# Editing a minibinder against a PadR family regulator

The target is a PadR family transcriptional regulator from a Candidatus Bathyarchaeota archaeon.

Target sequence: MSGEERLVKATIRGLSRAIILWLLLGEGMSGYKLTKEMRRITGQPYTPGVIYPLLYELEEKRLIIGEWMQKGRRKLKHYSITDEGRKVLNNIRGALEKPIKDLLMDLIE

Starting binder, 73 residues: SDEEEGERLFAELMRVYVEIQKAKEEFRRTGDPALEERIEALKRRYRRIVDELMKKMPPLEIFVKVKNFLYFQ

Here is the predicted structure of the unmutated complex.
């Protein structure tokens, strides 16, 4: 259990960039909301210290774009996926299809 | 909708998975050859559901849902 659990946790963390792109495909959001959504979906203890470096990398690669938006009396950096980000996400989905199908089949062997 | 059908298919997949594990455990205990045939029939159903699920649900979502199911056990 703990050895397999550690491997699964590491795999989900390795997929963090793809999960971020996937969440932003549904709607744009702040880094704060992304951190909360990542925790909710994965059950993993994501922190701002983990999430923001990933956002900086994705923004640097132009896969997402951050825009400052006025929300009440505050400004929030709101991230949204770009056309290039959607293309990258589609490629990742295609690459994951067979490995994930194979993992599902292995569960019953 | 595809989302609703995907959720239904995922739930059915997990039900069949559990039935396979129960049948395998019973087979290990009894050696009953009828259970081998039942296990193979259940595996065929499982494979069909996987194929349909992957048409309705993104692979990454499927992985996360399966992980949550297995570690909630």
């Amino acid at each position: 259990m703990s050895g397999e659990e550690r491997l699964v946790k590491a795999t989900i963390r390795g997929l963090s960039r793809a999960i971020i792109l996937w969440l932003l495909l549904g709607e744009g959001m702040s880094g704060y909301k992304l951190t909360k959504e990542m925790r909710r979906i994965t059950g993993q203890p994501y922190t701002p210290g983990v999430i923001y470096p990933l956002l900086y990398e994705l923004e640097e690669k132009r896969l997402i774009i951050g825009e400052w938006m006025q929300k009440g009396r505050r400004k929030l950096k709101h991230y949204s996926i770009t056309d290039e980000g959607r293309k990258v996400l589609n490629n990742i989905r295609g690459a994951l299809e067979k490995p994930i199908k194979d993992l599902l089949m292995d569960l019953i062997e | 909708s595809d989302e609703e059908e995907g959720e239904r298919l995922f739930a059915e997949l997990m039900r069949v998975y559990v039935e396979i594990q129960k049948a395998k455990e019973e087979f290990r205990r009894t050696g009953d050859p009828a259970l081998e045939e039942r296990i193979e029939a259940l595996k065929r159903r499982y494979r069909r559901i996987v194929d349909e699920l992957m048409k309705k649900m993104p692979p990454l979502e499927i992985f996360v849902k399966v992980k949550n199911f297995l570690y909630f056990q």

All structures here are predicted, and every binding outcome is computed from them rather than measured.

## Step 1: Tyr46Ser

Is Tyr46Ser predicted to make the binder less effective?

Result: Yes, less effective. In the binder's second helix, Tyr46 lies against target Leu104 and Ile108 and hydrogen-bonds to the Leu104 backbone. Serine keeps only the Ile108 contact, and binder Ile20, Lys24 and Lys43 also lose interactions with that residue. The large ring probably helps seat this whole patch. The starting design remains the running best.

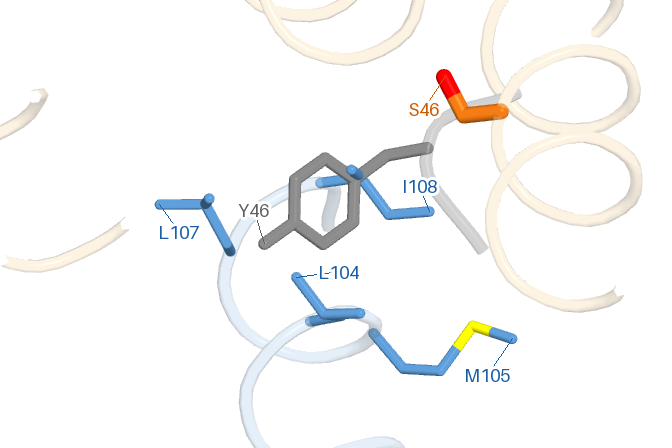
Tyr46Ser beside target Leu104 and Ile108, with the old side chain gray, the new one orange and target residues blue. Here and below, any dashes link polar atoms that lie close in one sampled model; the description keeps to bonds found in a majority of the models.

## Step 2: Pro59Val

Does the Pro59Val variant outperform the running best in the predictions?

Result: No, they perform alike. Pro59, at the start of the binder's third helix, touches target Leu96, Glu97 and Ile100. Valine, also compact and nonpolar, misses only Leu96, at no evident cost. Proline stays.

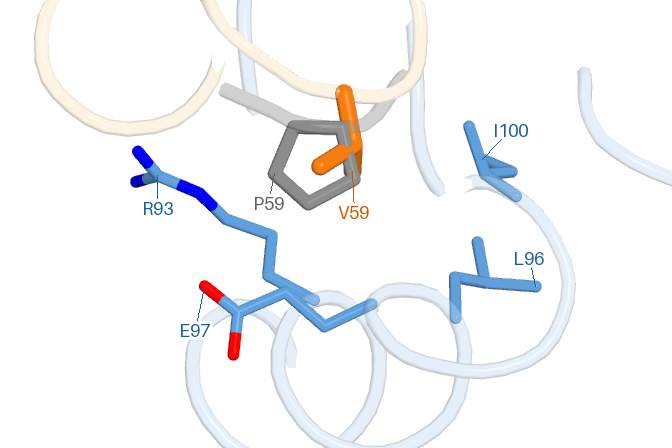
Pro59Val with target Leu96, Glu97 and Ile100.

## Step 3: Lys43Leu + Pro59Leu

Is Lys43Leu + Pro59Leu favourable or unfavourable for predicted binding?

Result: Unfavourable. Binder Leu59 keeps proline's contacts and adds target Arg93. Binder Leu43 still touches target Ile108, but cannot make lysine's hydrogen bond to that backbone or its salt bridge to Glu109. Binder Lys24 and Arg47 also lose their links to Glu109. A loosened hold on the target's C-terminus is a plausible cause, though the edits are not separated. Both are dropped.

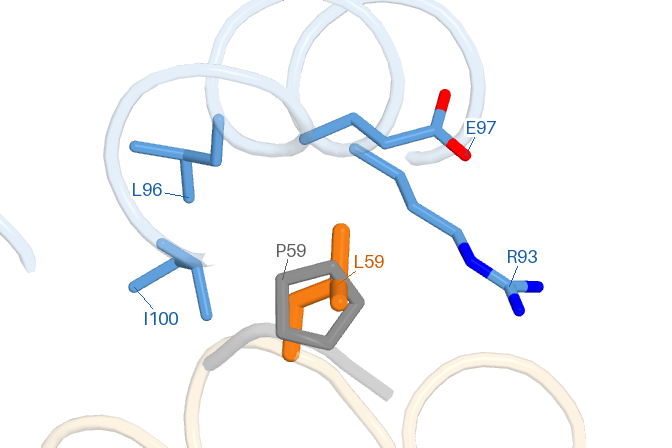
Pro59Leu with target Arg93, Leu96, Glu97 and Ile100.

## Step 4: Tyr46Gln

Does Tyr46Gln weaken or strengthen the binder's modelled grip?

Result: It weakens it greatly, and no reliable complex emerges. Glutamine can form hydrogen bonds, but lacks the broad ring that covers target Leu104 and Ile108. Together with the serine result, this suggests that a polar group alone cannot replace Tyr46, which stays.

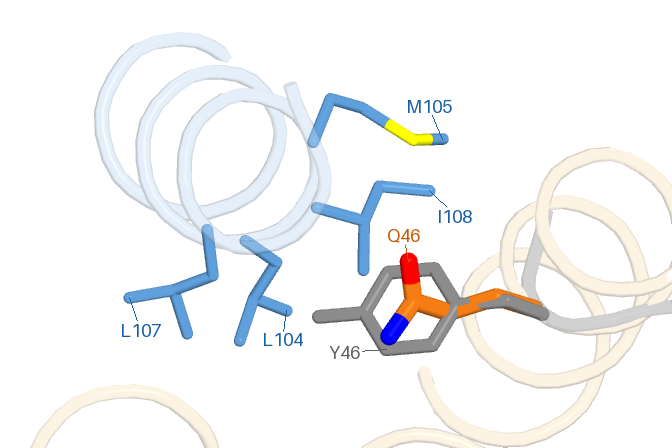
Tyr46Gln laid onto the earlier design's pose, near target Leu104 and Ile108.

## Step 5: Ile20Val + Arg47Tyr

After Ile20Val + Arg47Tyr, how well is the binder expected to bind?

Result: Probably about as well as before. In the binder's first helix, Val20 retains the contact with target Ile108. Binder Tyr47 keeps target Met105, adds Ile108 and trades arginine's salt bridge with Glu109 for a hydrogen bond. The patch appears to accept these swaps without benefiting, and neither is kept.

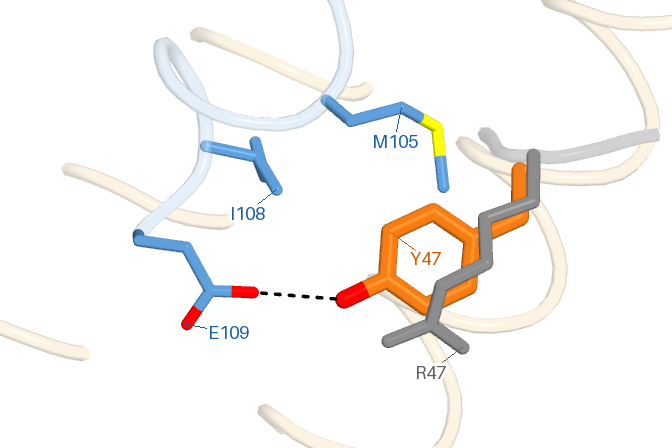
Arg47Tyr with target Met105, Ile108 and Glu109.

## Step 6: Arg47His

Does Arg47His enhance, reduce or preserve predicted affinity?

Result: It roughly preserves it. Histidine still rests against target Met105 but gives up the salt bridge to Glu109, so that charge pair seems dispensable. Arg47 stays.

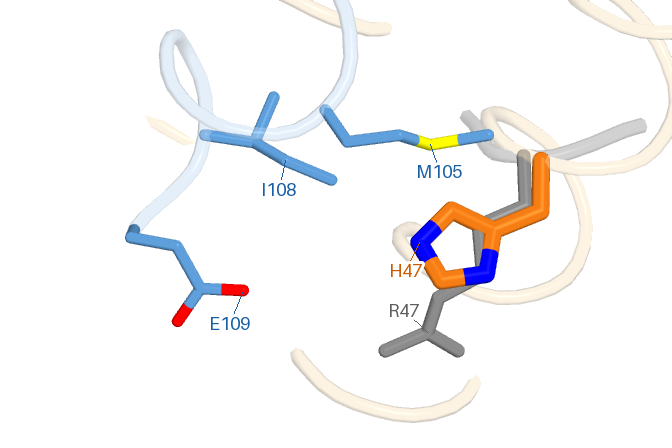
Arg47His with target Met105, Ile108 and Glu109.

## Step 7: Tyr71His

Is Tyr71His expected to leave the binder less effective?

Result: No, about equally effective. Tyr71, near the end of the binder's third helix, leans on target Val8, while histidine finds no consistent partner. This peripheral contact apparently contributes little. The edit is not kept.

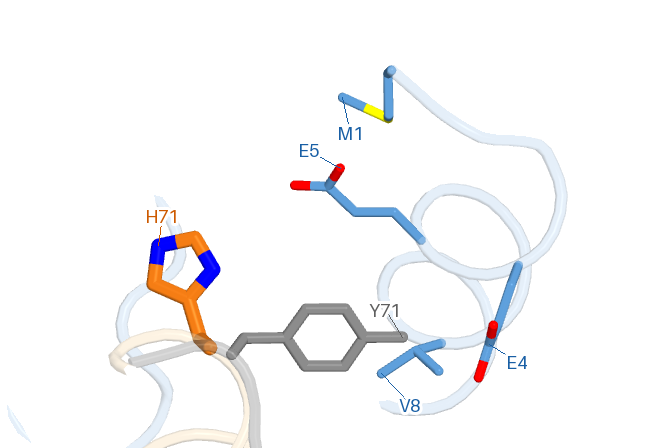
Tyr71His near target Glu4, Glu5 and Val8.

## Step 8: Asp51Leu + Phe63Glu

Is the Asp51Leu + Phe63Glu variant predicted to outperform the running best?

Result: No, it falls far behind, with no dependable binding arrangement. Binder Asp51 had formed a salt bridge with target Lys101, which leucine cannot do. Binder Phe63 had nestled among target Thr11, Ile12, Leu15, Ile100 and Leu103. Burying a carboxylate in that greasy pocket is likely costly, but either edit could contribute. Both are discarded.

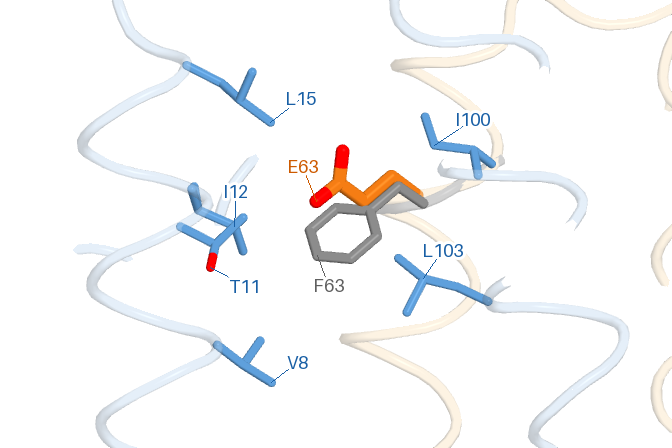
Phe63Glu laid onto the earlier design's pose, among target Ile12, Leu15, Ile100 and Leu103.

## Step 9: Tyr17Phe + Lys67Pro

Do the predictions find Tyr17Phe + Lys67Pro favourable or unfavourable?

Result: Neither; the pair looks neutral. Binder Phe17 keeps target Leu107 and adds Ile108, while binder Pro67 settles against target Val8, which lysine only grazed. Proline can strain a helix, which might offset the added contact, but the contacts do not settle this. Neither edit is kept.

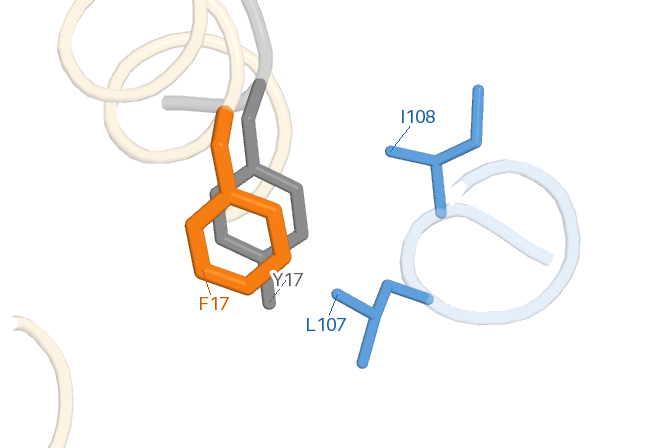
Tyr17Phe with target Leu107 and Ile108.

## Step 10: Ile62Glu

Would Ile62Glu tighten or loosen the predicted grip?

Result: It loosens it. Binder Ile62 touches target Leu104, whereas glutamate makes no lasting contact. Nearby, binder Pro59 comes away from target Leu96, Glu97 and Ile100. A charge beside this nonpolar surface seems to unseat the start of the third helix. Ile62 stays.

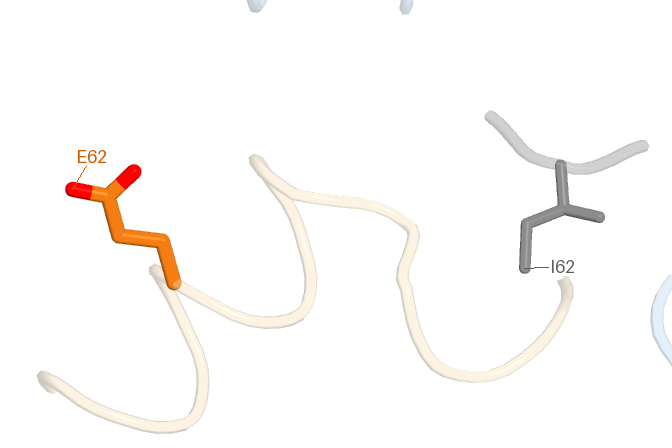
Ile62Glu with the old binder laid onto the new pose, where no target residue is close enough to be drawn.

## Step 11: Met54Asp

How well should the binder bind after Met54Asp?

Result: Probably less well than before. Met54, in the binder's second helix, stretches along target Glu97 and Lys101. The shorter aspartate only brushes Glu97 and forms no salt bridge with Lys101. Lost packing, perhaps with repulsion from Glu97, would explain the decline. Methionine stays.

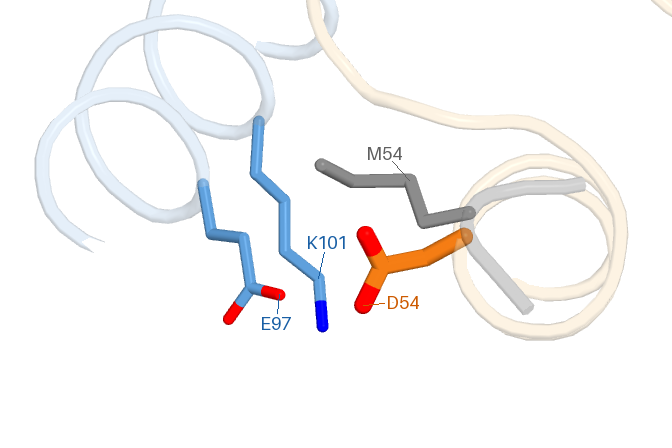
Met54Asp with target Glu97 and Lys101.

## Step 12: Phe63His + Lys67Leu

Is Phe63His + Lys67Leu predicted to raise affinity, lower it or leave it alone?

Result: It lowers it. Binder Leu67 gains contact with target Val8 and Ile12, but binder His63 retains only Ile100 from phenylalanine's pocket. The smaller, more polar ring is the likelier culprit, although this pair cannot prove it. Neither edit is carried forward.

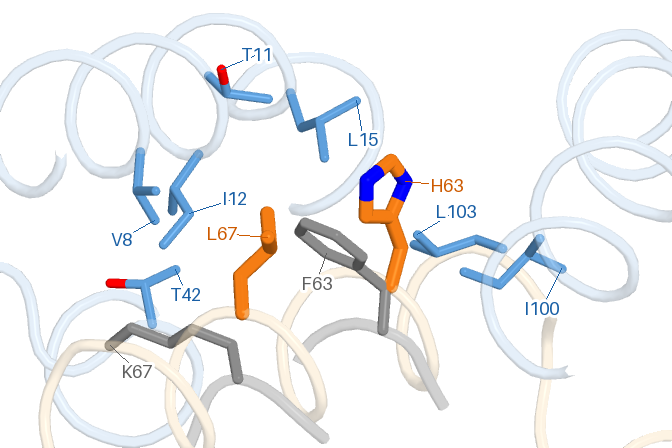
Phe63His + Lys67Leu with target Val8, Ile12, Leu15, Ile100 and Leu103.

## Step 13: Pro58Asp

Does Pro58Asp make the binder less effective in the model?

Result: No, more effective. Pro58, in the loop before the binder's third helix, scarcely reaches target Trp22 and Arg93. Aspartate contacts both and forms a salt bridge with Arg93. Here the negative charge has a positive partner, which probably explains the gain. This variant becomes the running best.

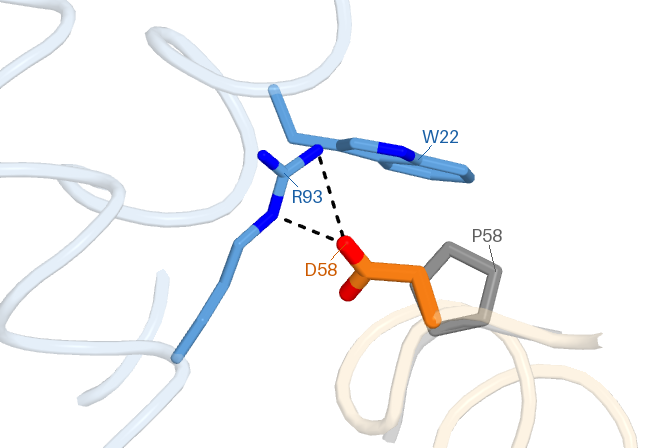
Pro58Asp with target Trp22 and Arg93.

## Step 14: Val50Phe + Leu60His

Should Val50Phe + Leu60His outperform the running best?

Result: No, it is predicted to do far worse, and no convincing complex forms. In the running best, binder Val50 sits against target Leu104 and Met105, and binder Leu60 against target Ala18 and Leu96. Phenylalanine may crowd the first site, and histidine may be too polar for the second. Their effects cannot be separated, and both are dropped.

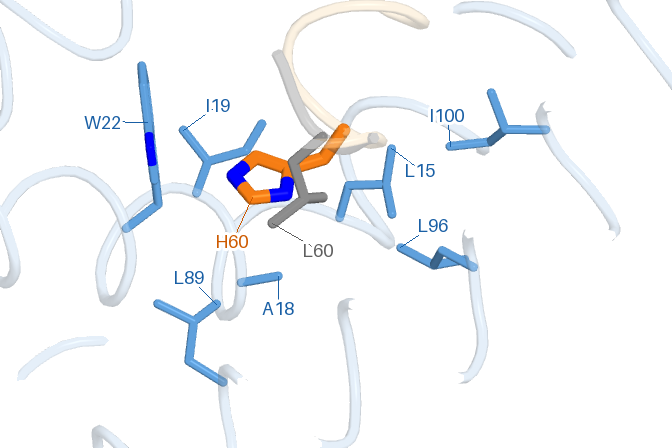
Leu60His among target Leu15, Ala18, Ile19 and Leu96.

## Step 15: Leu70Thr

Is Leu70Thr favourable or unfavourable for modelled binding?

Result: Neither; it looks neutral. Threonine gives up leucine's contact with target Leu107, and binder Tyr71 slips off target Val8. As in step 7, the far end of the third helix seems forgiving. Leu70 stays.

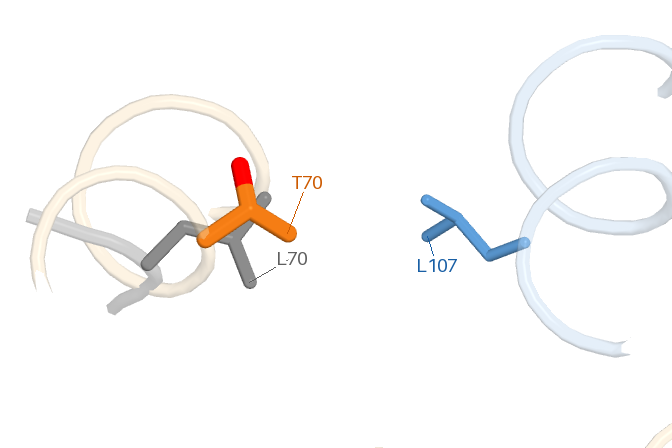
Leu70Thr near target Leu107.

## Step 16: Arg47Leu

Is Arg47Leu expected to weaken or strengthen the grip?

Result: Neither, the grip is essentially unchanged. Binder Arg47 now touches only target Met105, and leucine does the same. Tyrosine and histidine also kept that contact, so this position seems to need no particular charge. The edit is not kept.

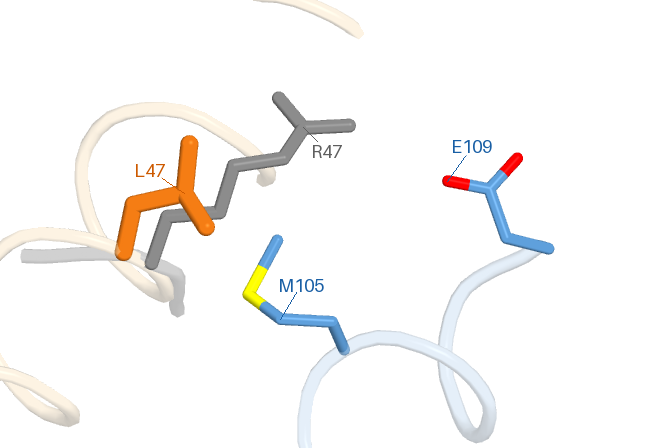
Arg47Leu with target Met105 and Glu109.

## Step 17: Glu61Met

With Glu61Met, how well is the binder predicted to bind?

Result: Probably better than before. Glu61, in the binder's third helix, lies against target Trp22. Methionine keeps that contact and reaches target Ile41, while binder Tyr71 gains a hydrogen bond to target Glu4. A flexible, nonpolar side chain likely suits the tryptophan's surroundings better than a carboxylate. Met61 joins Asp58 in the running best.

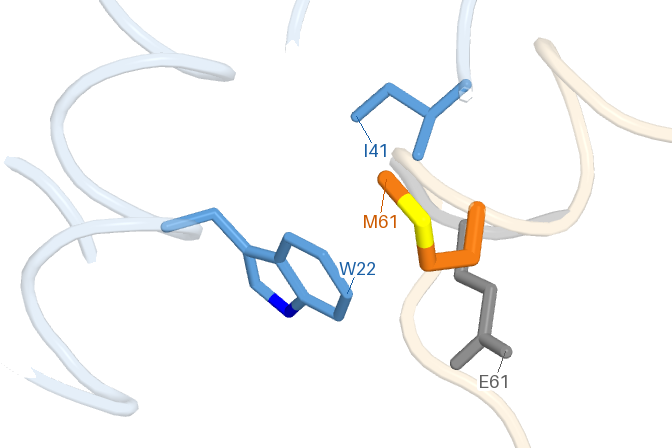
Glu61Met with target Trp22 and Ile41.

## Step 18: Val66Leu + Lys67Leu

Does Val66Leu + Lys67Leu enhance, reduce or preserve computed affinity?

Result: It enhances it greatly. Binder Val66 only skims target Leu104 and Leu107, whereas the longer leucine fits against both and Leu103. Binder Leu67 extends lysine's contact with target Val8 to Ile12. The third helix now meets nonpolar residues on both flanks, apparently outweighing the loss of binder Asn68's hydrogen bond to the target Ile41 backbone. Neither edit is tested alone, so they share the credit, and both enter the running best.

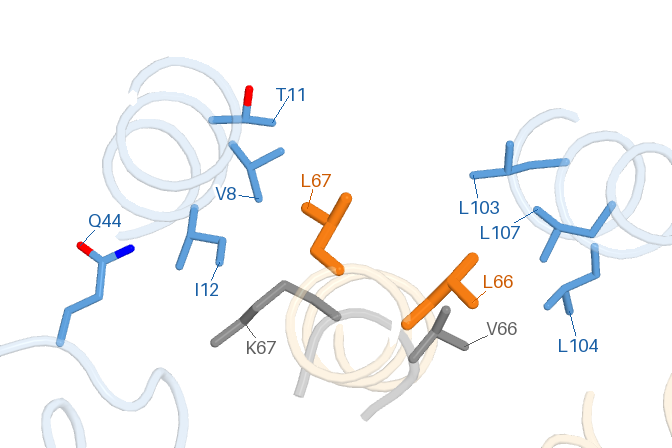
Val66Leu + Lys67Leu with target Val8, Ile12, Leu103, Leu104 and Leu107.

## Step 19: Lys43Leu + Leu67Phe

Is Lys43Leu + Leu67Phe predicted to make the binder less effective?

Result: Yes, less effective. Binder Phe67 reaches the same target Val8 and Ile12 as leucine. Binder Leu43 forfeits the hydrogen bond to target Ile108, binder Ile20 leaves that residue, and binder Lys24 loses the target Glu109 backbone. The echo of step 3 points toward Lys43Leu, though it is never isolated. Both edits are dropped.

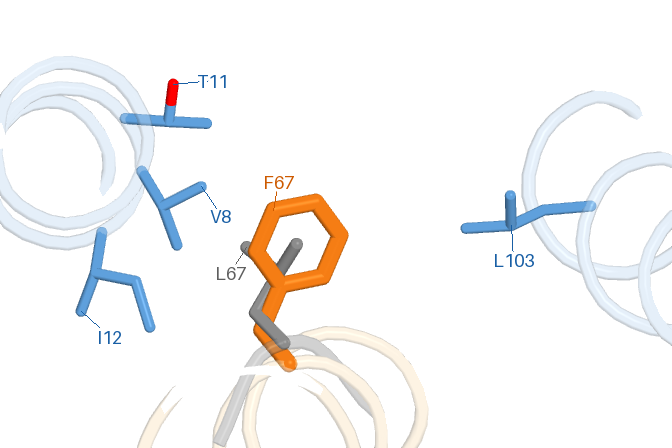
Leu67Phe with target Val8, Thr11, Ile12 and Leu103.

## What this target wants from a binder

The best design overall carries Pro58Asp + Glu61Met + Val66Leu + Lys67Leu. Its modelled interface is confident, and it is predicted to bind far better than the starting design.

Final binder: SDEEEGERLFAELMRVYVEIQKAKEEFRRTGDPALEERIEALKRRYRRIVDELMKKMDPLMIFVKLLNFLYFQ

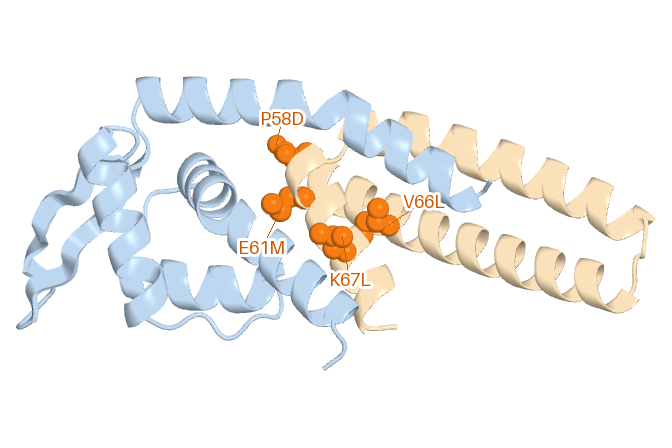
The final complex, with the target pale blue, the binder pale orange and side chains that differ from the start as orange spheres.

The predictions favour a largely nonpolar third helix on the binder. Phe63 occupies the pocket around target Leu15, Ile100 and Leu103, supported by aliphatic residues at 60 and 62. Methionine at 61 covers target Trp22. Leucines at 66 and 67 together engage target Leu103, Leu104 and Leu107 on one side and Val8 and Ile12 on the other.

On the binder's second helix, they favour tyrosine at 46 against target Leu104 and Ile108, and a long nonpolar side chain at 54. Charge appears useful where it has a partner, most clearly binder Asp58 with target Arg93. On less direct evidence, keep binder Val50, Asp51 opposite target Lys101, and Lys24 and Lys43 at the target's C-terminal backbone.

Binder positions 47, 70 and 71 tolerate the substitutions tried, and 59 accepts valine. The predictions argue against serine or glutamine at 46 and acidic residues at 54 or 62. Polar replacements at 60 or 63 also look risky, although those appear only in paired edits.